Engineer: The target is a PIN domain protein from Terriglobia: MVTYIDTNTVIFLHGGRLDRISTKAQGQIDTSDLAISPMVLLEIQMLYEKGKIKYDANRILSDLNQQIGLSVCQISMTSVVNSALAMSWTRDPGDRLITANAHANNESPLITSDRNIQDHYQNTIW

The starting nanobody, numbered sequentially along its chain, is: QVQLQESGGGLVQPGGSLRLSCAASGTRSRFLYMGWYRQAPGKERELVASIFMSINIKYAESVEGRFTISRDNVKNTLYLQMNSLKPEDTAMYYCRDKILSSWGQGTQVTVSS

The predicted pose of the binder on its target:
Amino acid sequence: MVTYIDTNTVIFLHGGRLDRISTKAQGQIDTSDLAISPMVLLEIQMLYEKGKIKYDANRILSDLNQQIGLSVCQISMTSVVNSALAMSWTRDPGDRLITANAHANNESPLITSDRNIQDHYQNTIW
Amino acid sequence: QVQLQESGGGLVQPGGSLRLSCAASGTRSRFLYMGWYRQAPGKERELVASIFMSINIKYAESVEGRFTISRDNVKNTLYLQMNSLKPEDTAMYYCRDKILSSWGQGTQVTVSS
């Protein structure tokens, strides 16, 4: 079973900020195969470009792939967008595509602290 | 169920060295966040060192520069190399899985002349 992880949690995990990650999420990360939507990589890169984080997306992915086997989901964008079409509860394209990616993968678990996602995607973990 | 077994404790003179090991086994887990704690007689259990993956290592101020935490992910074994030991390092040393809040049974370290 693959668990998906949102952008903020990836950043906290890479930075060792376990104080920012719930105990339940830490347990899921410790025991599951882990993946991210490609949209997470784009969001990380944009944060790096704004000076909000120290390392770019390629560095963070390489480190976490090496340390915990984090992979990038390769499901087609069409499949993800088809799942996203019904997600009118958010206008944020990043949140929408990240959630839809987990949904399109057999409603896989998604680790997120975002309340709006938690309220509307049944298989969130936090 | 996670099982943690410490070993490597013993009696050593001041200035000496010991290497503690903690073998981790049990349920599906990467043991991502591990630590060594110690408890001296009459004192509370305190963090000595922790390691998250291979990225985030922290030491108690009293042991920094003398102790080194490390891990072997193939063997799921956590290590504590303790150098330049002092009588105040005398304690029962415990391995902890910090995510599952599981403890080992402890191994005694006694530093005495």
């Amino acid at each position: 079973m693959v668990t998906y992880i949102d952008t903020n949690t990836v950043i906290f995990l890479h930075g060792g900020r376990l104080d920012r990650i719930s105990t339940k999420a830490q347990g899921q990360i410790d025991t599951s195969d882990l993946a991210i939507s490609p949209m997470v990589l784009l969001e990380i890169q944009m944060l790096y470009e704004k000076g909000k984080i120290k390392y770019d997306a390629n560095r963070i992915l390489s480190d976490l792939n090496q340390q915990i086997g984090l992979s990038v989901c390769q499901i087609s964008m069409t499949s993800v967008v088809n799942s996203a079409l019904a997600m009118s509860w958010t206008r944020d394209p990043g949140d929408r595509l990240i959630t839809a990616n987990a949904h399109a993968n057999n409603e896989s678990p998604l680790i997120t602290s975002d309340r709006n996602i938690q309220d509307h995607y049944q298989n969130t973990i936090w | 169920q996670v099982q943690l077994q410490e070993s490597g404790g013993g009696l050593v003179q001041p200035g000496g060295s010991l290497r503690l090991s903690c073998a981790a086994s049990g349920t599906r887990s990467r043991f991502l966040y591990m630590g060594w704690y110690r408890q001296a007689p009459g004192k509370e259990r305190e963090l000595v060192a922790s390691i998250f993956m291979s990225i985030n290592i922290k030491y108690a101020e009293s042991v920094e520069g003398r102790f080194t935490i490390s891990r072997d992910n193939v063997k799921n074994t956590l290590y504590l190399q303790m150098n330049s030991l002092k009588p105040e390092d005398t304690a029962m040393y415990y391995c902890r899985d910090k995510i599952l809040s599981s403890w080992g049974q402890g191994t005694q370290v006694t530093v005495s002349s």

Analyst: However plausible they look, the structures and binding effects here are predictions, not measurements.

Engineer: What does Y33Q do in the binder's CDR1?

Analyst: It comes out behind the starting design in the prediction. The binder's Tyr33 rests against the target's Leu18, and glutamine replaces its broad ring with a flexible polar side chain, probably a poorer cover for leucine. The variant cannot be placed reliably, so its contacts are unknown. The starting design remains the incumbent.

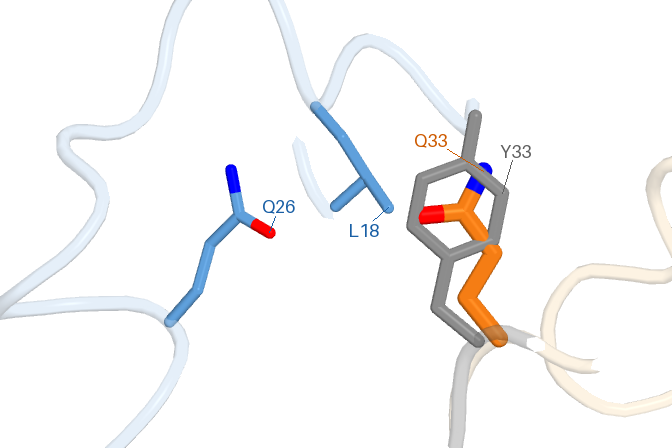
Y33Q is shown near target Leu18 and Gln26, with the old side chain gray, the new one orange and the target's residues blue. The close-ups each come from a single predicted structure, whose polar contacts are dashed; the text follows the consensus of the predictions, so the two can differ.

Engineer: How about S54G in CDR2 together with I99H in CDR3?

Analyst: The modelled interaction gets much weaker. In the incumbent, the binder's Ser54 backbone hydrogen-bonds to target Gln67, while its Ile99 lies against target Gln26 and Asp30. Glycine may loosen the loop and histidine may fit poorly, but the variant's placement is uncertain and neither edit is isolated.

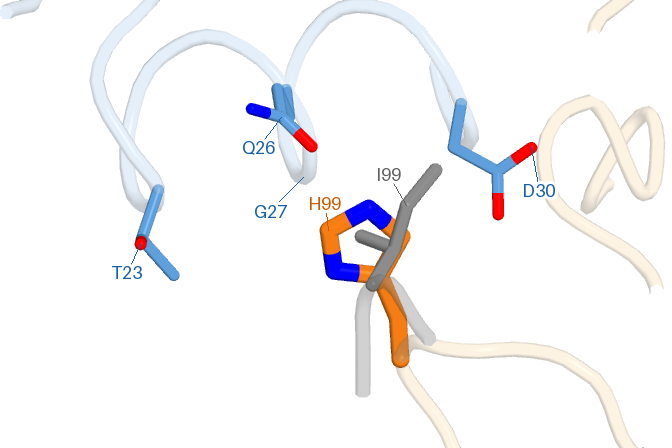
I99H is shown with target Thr23, Gln26, Gly27 and Asp30.

Engineer: And R30V in CDR1?

Analyst: That variant is predicted to bind far more weakly. The binder's Arg30 hydrogen-bonds to the target backbone at Ile29, Asp30 and Ser32, and leans on target Ile68. No dependable pose emerges with valine, but its short side chain cannot donate hydrogen bonds, which likely explains the loss.

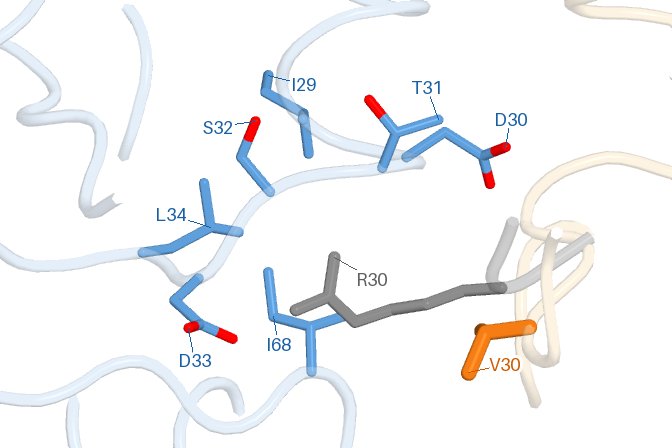
R30V is laid onto the earlier pose, near target Ile29, Asp30, Ser32 and Ile68.

Engineer: What happens with F52N in CDR2?

Analyst: It falls far behind in the prediction. The binder's Phe52 covers a largely nonpolar patch formed by target Leu13, Gly16 and Leu18. A small polar asparagine would presumably bury that patch poorly, although where this variant sits is unclear.

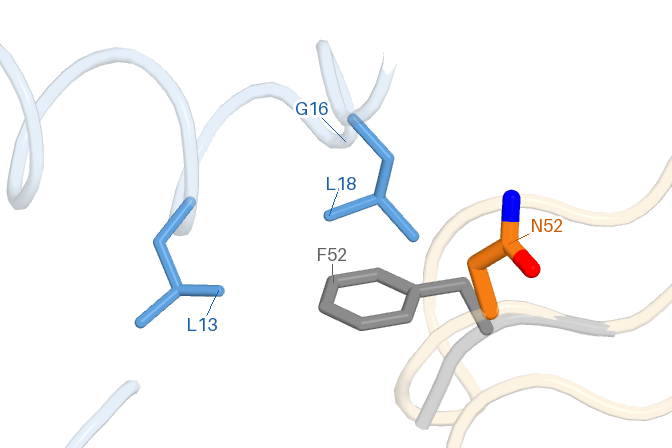
F52N appears beside target Leu13, Gly16 and Leu18.

Engineer: What about S54D with N56D, both in CDR2?

Analyst: Predicted binding is weaker. The binder's Asn56 hydrogen-bonds to the backbone of target Gly16, and its Ser54 backbone to target Gln67. Aspartate lacks asparagine's donor group, and new charges can be costly to bury. Either edit could be responsible, and there is no trustworthy geometry to consult.

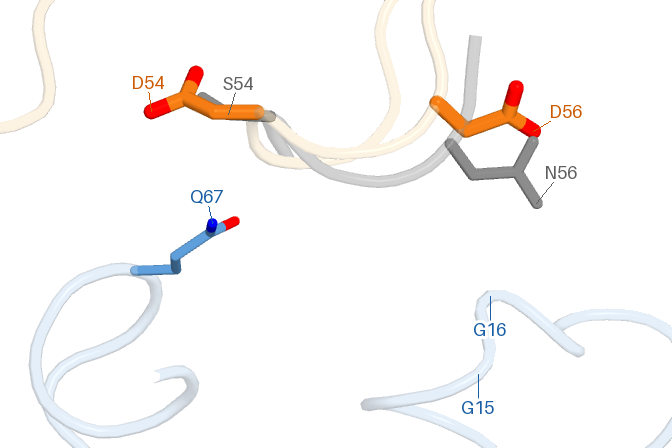
S54D and N56D are shown with target Gly15, Gly16 and Gln67.

Engineer: How does Y33I fare in CDR1?

Analyst: The modelled interaction weakens greatly, and the binding arrangement is uncertain. Isoleucine might seem a natural partner for target Leu18, so nonpolar character alone is apparently insufficient. The reach or flat shape of tyrosine may matter.

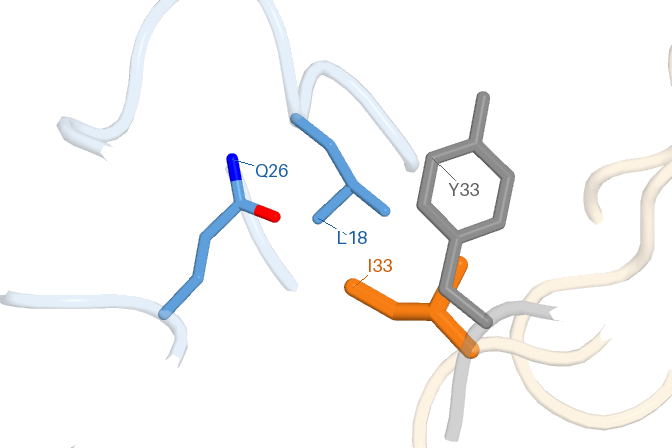
Y33I is drawn near target Leu18 and Gln26.

Engineer: Take S29N in CDR1 with F52V in CDR2.

Analyst: The pair comes out behind in the prediction. The binder's Ser29 hydrogen-bonds to target Asp30, and asparagine could upset that geometry. Valine stays nonpolar but offers target Leu13, Gly16 and Leu18 less surface than phenylalanine. The new contacts are unresolved, and the effects cannot be separated.

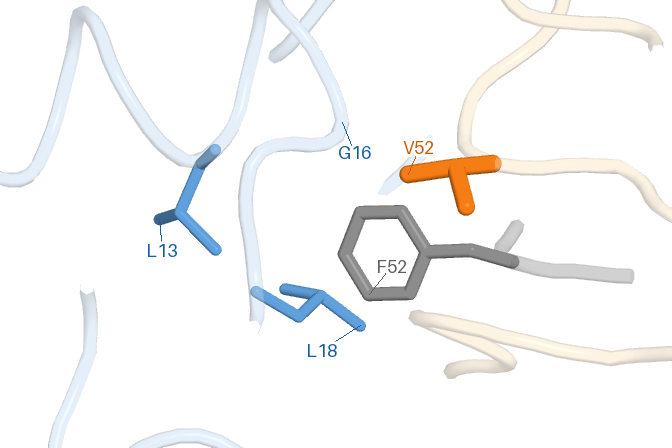
F52V is shown with target Leu13, Gly16 and Leu18.

Engineer: And Y33D?

Analyst: It is predicted to bind more weakly, so the starting design is still the incumbent. The variant has no reliable placement, but losing the ring beside target Leu18 is common to glutamine, isoleucine and aspartate. The contacts do not explain why isoleucine fares worst of these.

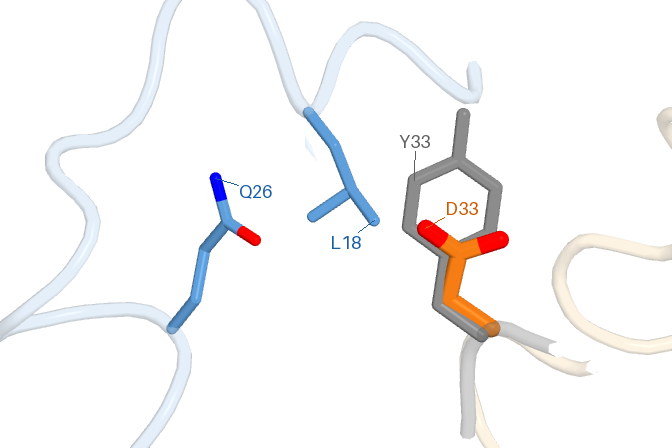
Y33D appears alongside target Leu18 and Gln26.

Engineer: What does R30K do in CDR1?

Analyst: It comes out ahead in the prediction and becomes the incumbent. Lysine keeps the hydrogen bonds to the target backbone at Ile29, Asp30 and Ser32, stays against target Ile68, and adds packing against target Asp30. Taken with the valine result, this suggests that the site suits a long, positively charged donor, with the slimmer lysine fitting better.

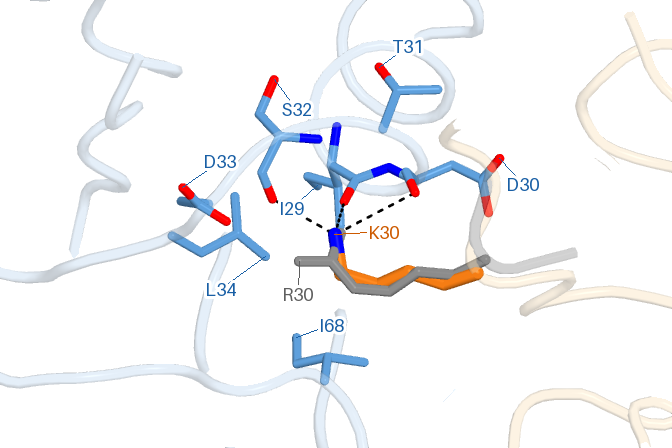
R30K is shown among target Ile29, Asp30, Ser32 and Ile68.

Engineer: How about S54T in CDR2 with L100S in CDR3?

Analyst: The modelled interaction gets stronger, and both edits carry forward alongside R30K. The contacts offer no clear reason. Binder residue 54 only grazes target Gln67 in both the R30K design and this variant, and binder residue 100 has no consistent partner in either. The binder's Ile99 even loses its contact with target Gln26. Neither edit can take the credit alone.

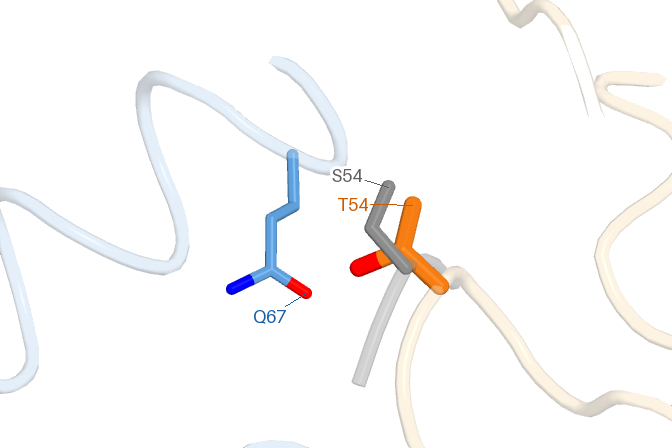
S54T is drawn beside target Gln67.

Engineer: What about M53F in CDR2?

Analyst: Predicted binding is much weaker than the incumbent's. Methionine and phenylalanine both lie against target Gln67 and Ile68, so the partners alone do not explain it. Perhaps a flexible chain settles into this helical surface more easily than a rigid ring.

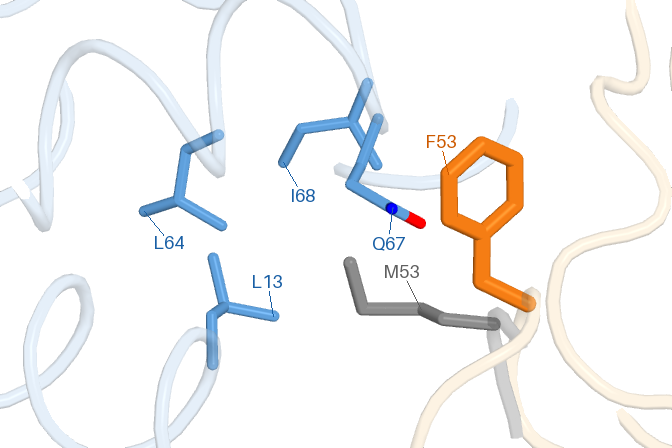
M53F is shown with target Leu13, Leu64, Gln67 and Ile68.

Engineer: And L32I in CDR1?

Analyst: This variant is predicted to bind more tightly and takes over as the incumbent. Isoleucine gives up leucine's contact with target Ile68 but keeps the packing against target Ile29 and Asp30, and its backbone still bonds to the latter. Elsewhere, binder Phe52 and Ile99 pick up target Gln26, and binder Met53 reaches target Leu13. Moving the side chain's branch point may help the neighboring loops settle.

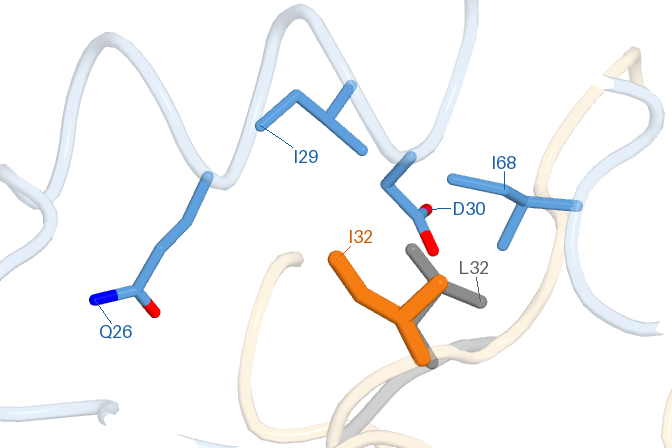
L32I appears with target Gln26, Ile29, Asp30 and Ile68.

Engineer: What comes of Y33L in CDR1 combined with M53F?

Analyst: It lands far behind in the prediction. The binder's Leu33 still meets target Leu18, but its Phe53 lacks methionine's contact with target Leu13. Binder Lys30, Ile32 and Phe52 lose target Ile68, Ile29 and Gln26 respectively, although binder Ile55 gains target Gln67. Since M53F is unfavorable alone in an earlier design, the role of Y33L is unclear.

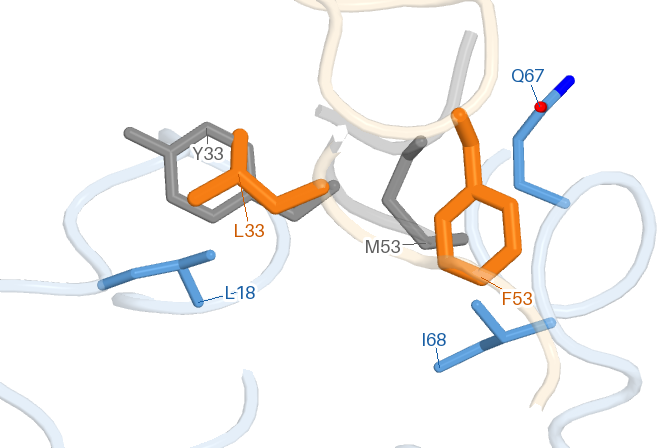
M53F and Y33L are shown near target Leu18, Gln67 and Ile68, with the old binder laid onto the new pose.

Engineer: How does I99V do in CDR3?

Analyst: The modelled interaction gets much weaker. Valine, one carbon smaller, keeps target Asp30 but no longer reaches target Gln26. Binder Phe52 also loses that glutamine, and binder Met53 loses target Leu13, while binder Lys30 gains a hydrogen bond to the target's Asp30 backbone. Isoleucine's extra bulk may support packing beyond its own site.

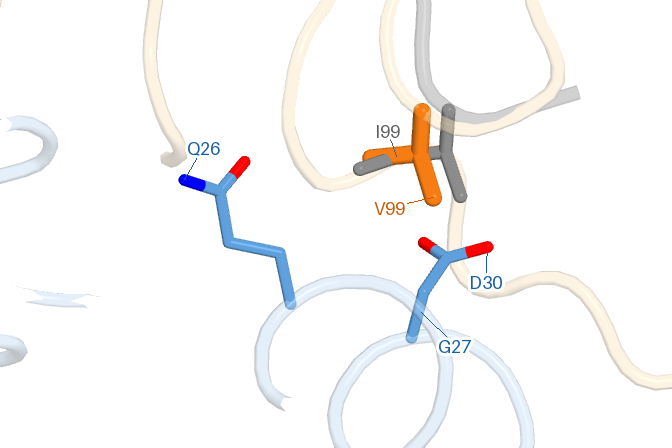
I99V is drawn with target Gln26, Gly27 and Asp30.

Engineer: What about M53F alone, now that the incumbent carries L32I?

Analyst: It is predicted to bind far more weakly here too. Phenylalanine retains target Gln67 and Ile68 but misses Leu13, while binder Ile32 parts from target Ile29 and binder Phe52 from target Gln26. Those losses also occur in the pairing with Y33L, which supports the idea that the ring disturbs the surrounding fit.

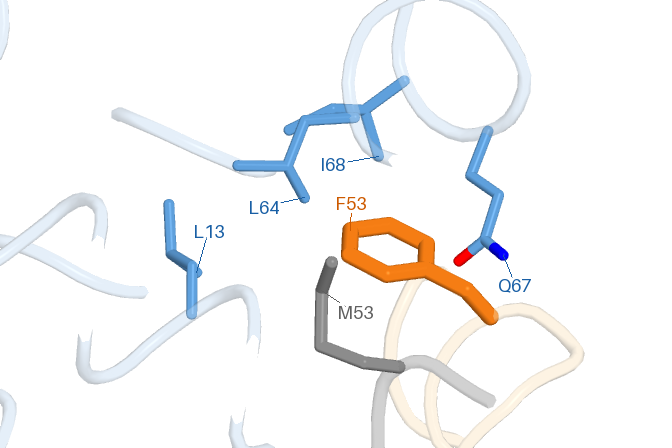
M53F appears among target Leu13, Leu64, Gln67 and Ile68.

Engineer: And Y33N in CDR1 with I99Q in CDR3?

Analyst: The prediction puts it far behind. Binder Asn33 only brushes target Leu18 and Gln26, and binder Ile32 and Phe52 lose target Ile29 and Gln26 respectively. Binder Gln99 keeps isoleucine's partners and adds a hydrogen bond to target Gln26, and binder Thr54 gains one to target Gln67. The new bonds apparently do not repay the lost packing, though each edit's share is unknown.

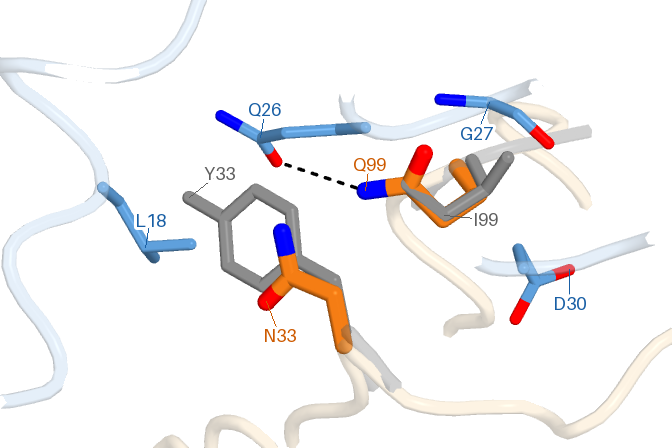
I99Q and Y33N are shown with target Leu18, Gln26, Gly27 and Asp30.

Engineer: What does T54K do in CDR2?

Analyst: Modelled binding weakens sharply. In the current incumbent, binder Thr54 sits against target Gln67, which lysine hardly contacts. Binder Ile32 loses both its packing with target Ile29 and its backbone bond to target Asp30, and binder Phe52 loses target Gln26. A long charged chain seems hard to accommodate here.

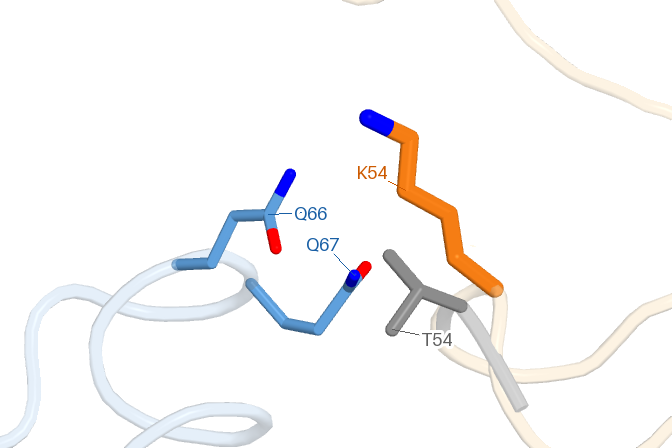
T54K is shown near target Gln66 and Gln67, with the old binder laid onto the new pose.

Engineer: How about R28G in CDR1?

Analyst: It comes out far behind in the prediction. The incumbent's Arg28 hydrogen-bonds to the backbone of target Thr31, whereas glycine merely skims target Asp30 and Thr31. Losing that bond is a likely cause, perhaps compounded by a more flexible loop.

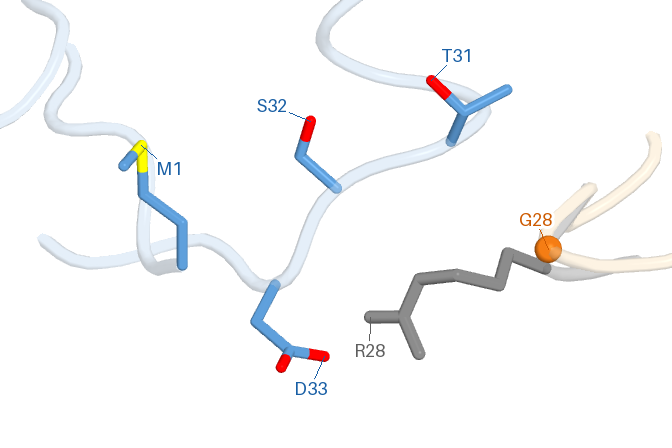
R28G appears with target Met1, Thr31, Ser32 and Asp33.

Engineer: And I32V, also in CDR1?

Analyst: The variant is predicted to bind much more weakly. The binder shifts, and valine makes no lasting contact where isoleucine meets target Ile29 and Asp30. Backbone bonds from binder Lys30 and Phe31 to target Asp30 are lost, and binder Tyr33 leaves target Leu18. The binder's Phe31 instead meets target Leu13, Leu18 and Ile29. Valine may be too small to hold the loop in place.

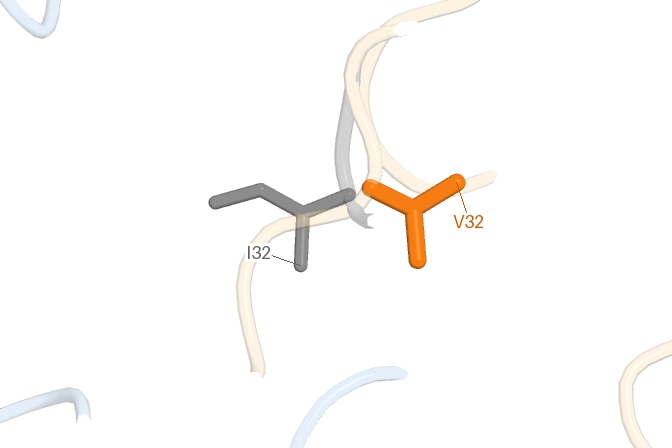
I32V is shown with the old binder laid onto the new pose and no target residue near enough to draw.

Engineer: Which design is best overall?

Analyst: The incumbent carrying R30K, L32I, S54T and L100S. It comes out far ahead of the start in the prediction, and its interface is modelled with confidence.

Its sequence is: QVQLQESGGGLVQPGGSLRLSCAASGTRSKFIYMGWYRQAPGKERELVASIFMTINIKYAESVEGRFTISRDNVKNTLYLQMNSLKPEDTAMYYCRDKISSSWGQGTQVTVSS

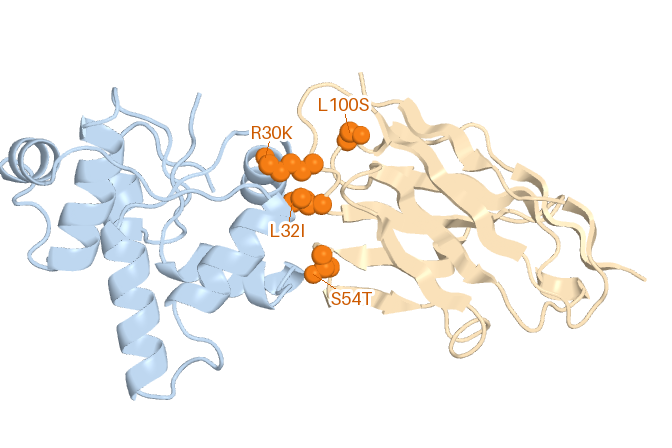
The whole final complex shows the target in pale blue, the binder in pale orange and the side chains that differ from the start as orange spheres.

Engineer: So what does this target want from a binder?

Analyst: The predictions favor a CDR1 anchored around target Asp30, which hydrogen-bonds with the binder's Ser29 and its backbone at positions 30 to 32. Long, positively charged donors at binder positions 28 and 30, arginine and lysine respectively, reach the nearby target backbone. At binder position 32, isoleucine against target Ile29 is preferred to leucine and strongly preferred to valine.

Around that anchor, they favor closely fitted packing. Aromatic rings at binder positions 33 and 52 cover target Leu18, flexible binder Met53 spans target Leu13, Gln67 and Ile68, and binder Ile99 meets target Gln26 and Asp30. Compact Thr54 and hydrogen-bonding Asn56 also appear to suit the binder, though the evidence for them comes largely from paired edits.

The predictions argue against shortening the binder's anchoring side chains, removing those aromatic rings, or placing phenylalanine at 53, lysine at 54 or aspartates at both 54 and 56. Even a conservative edit needs care, since trimming either interface isoleucine at 32 or 99 to valine carries a large predicted cost.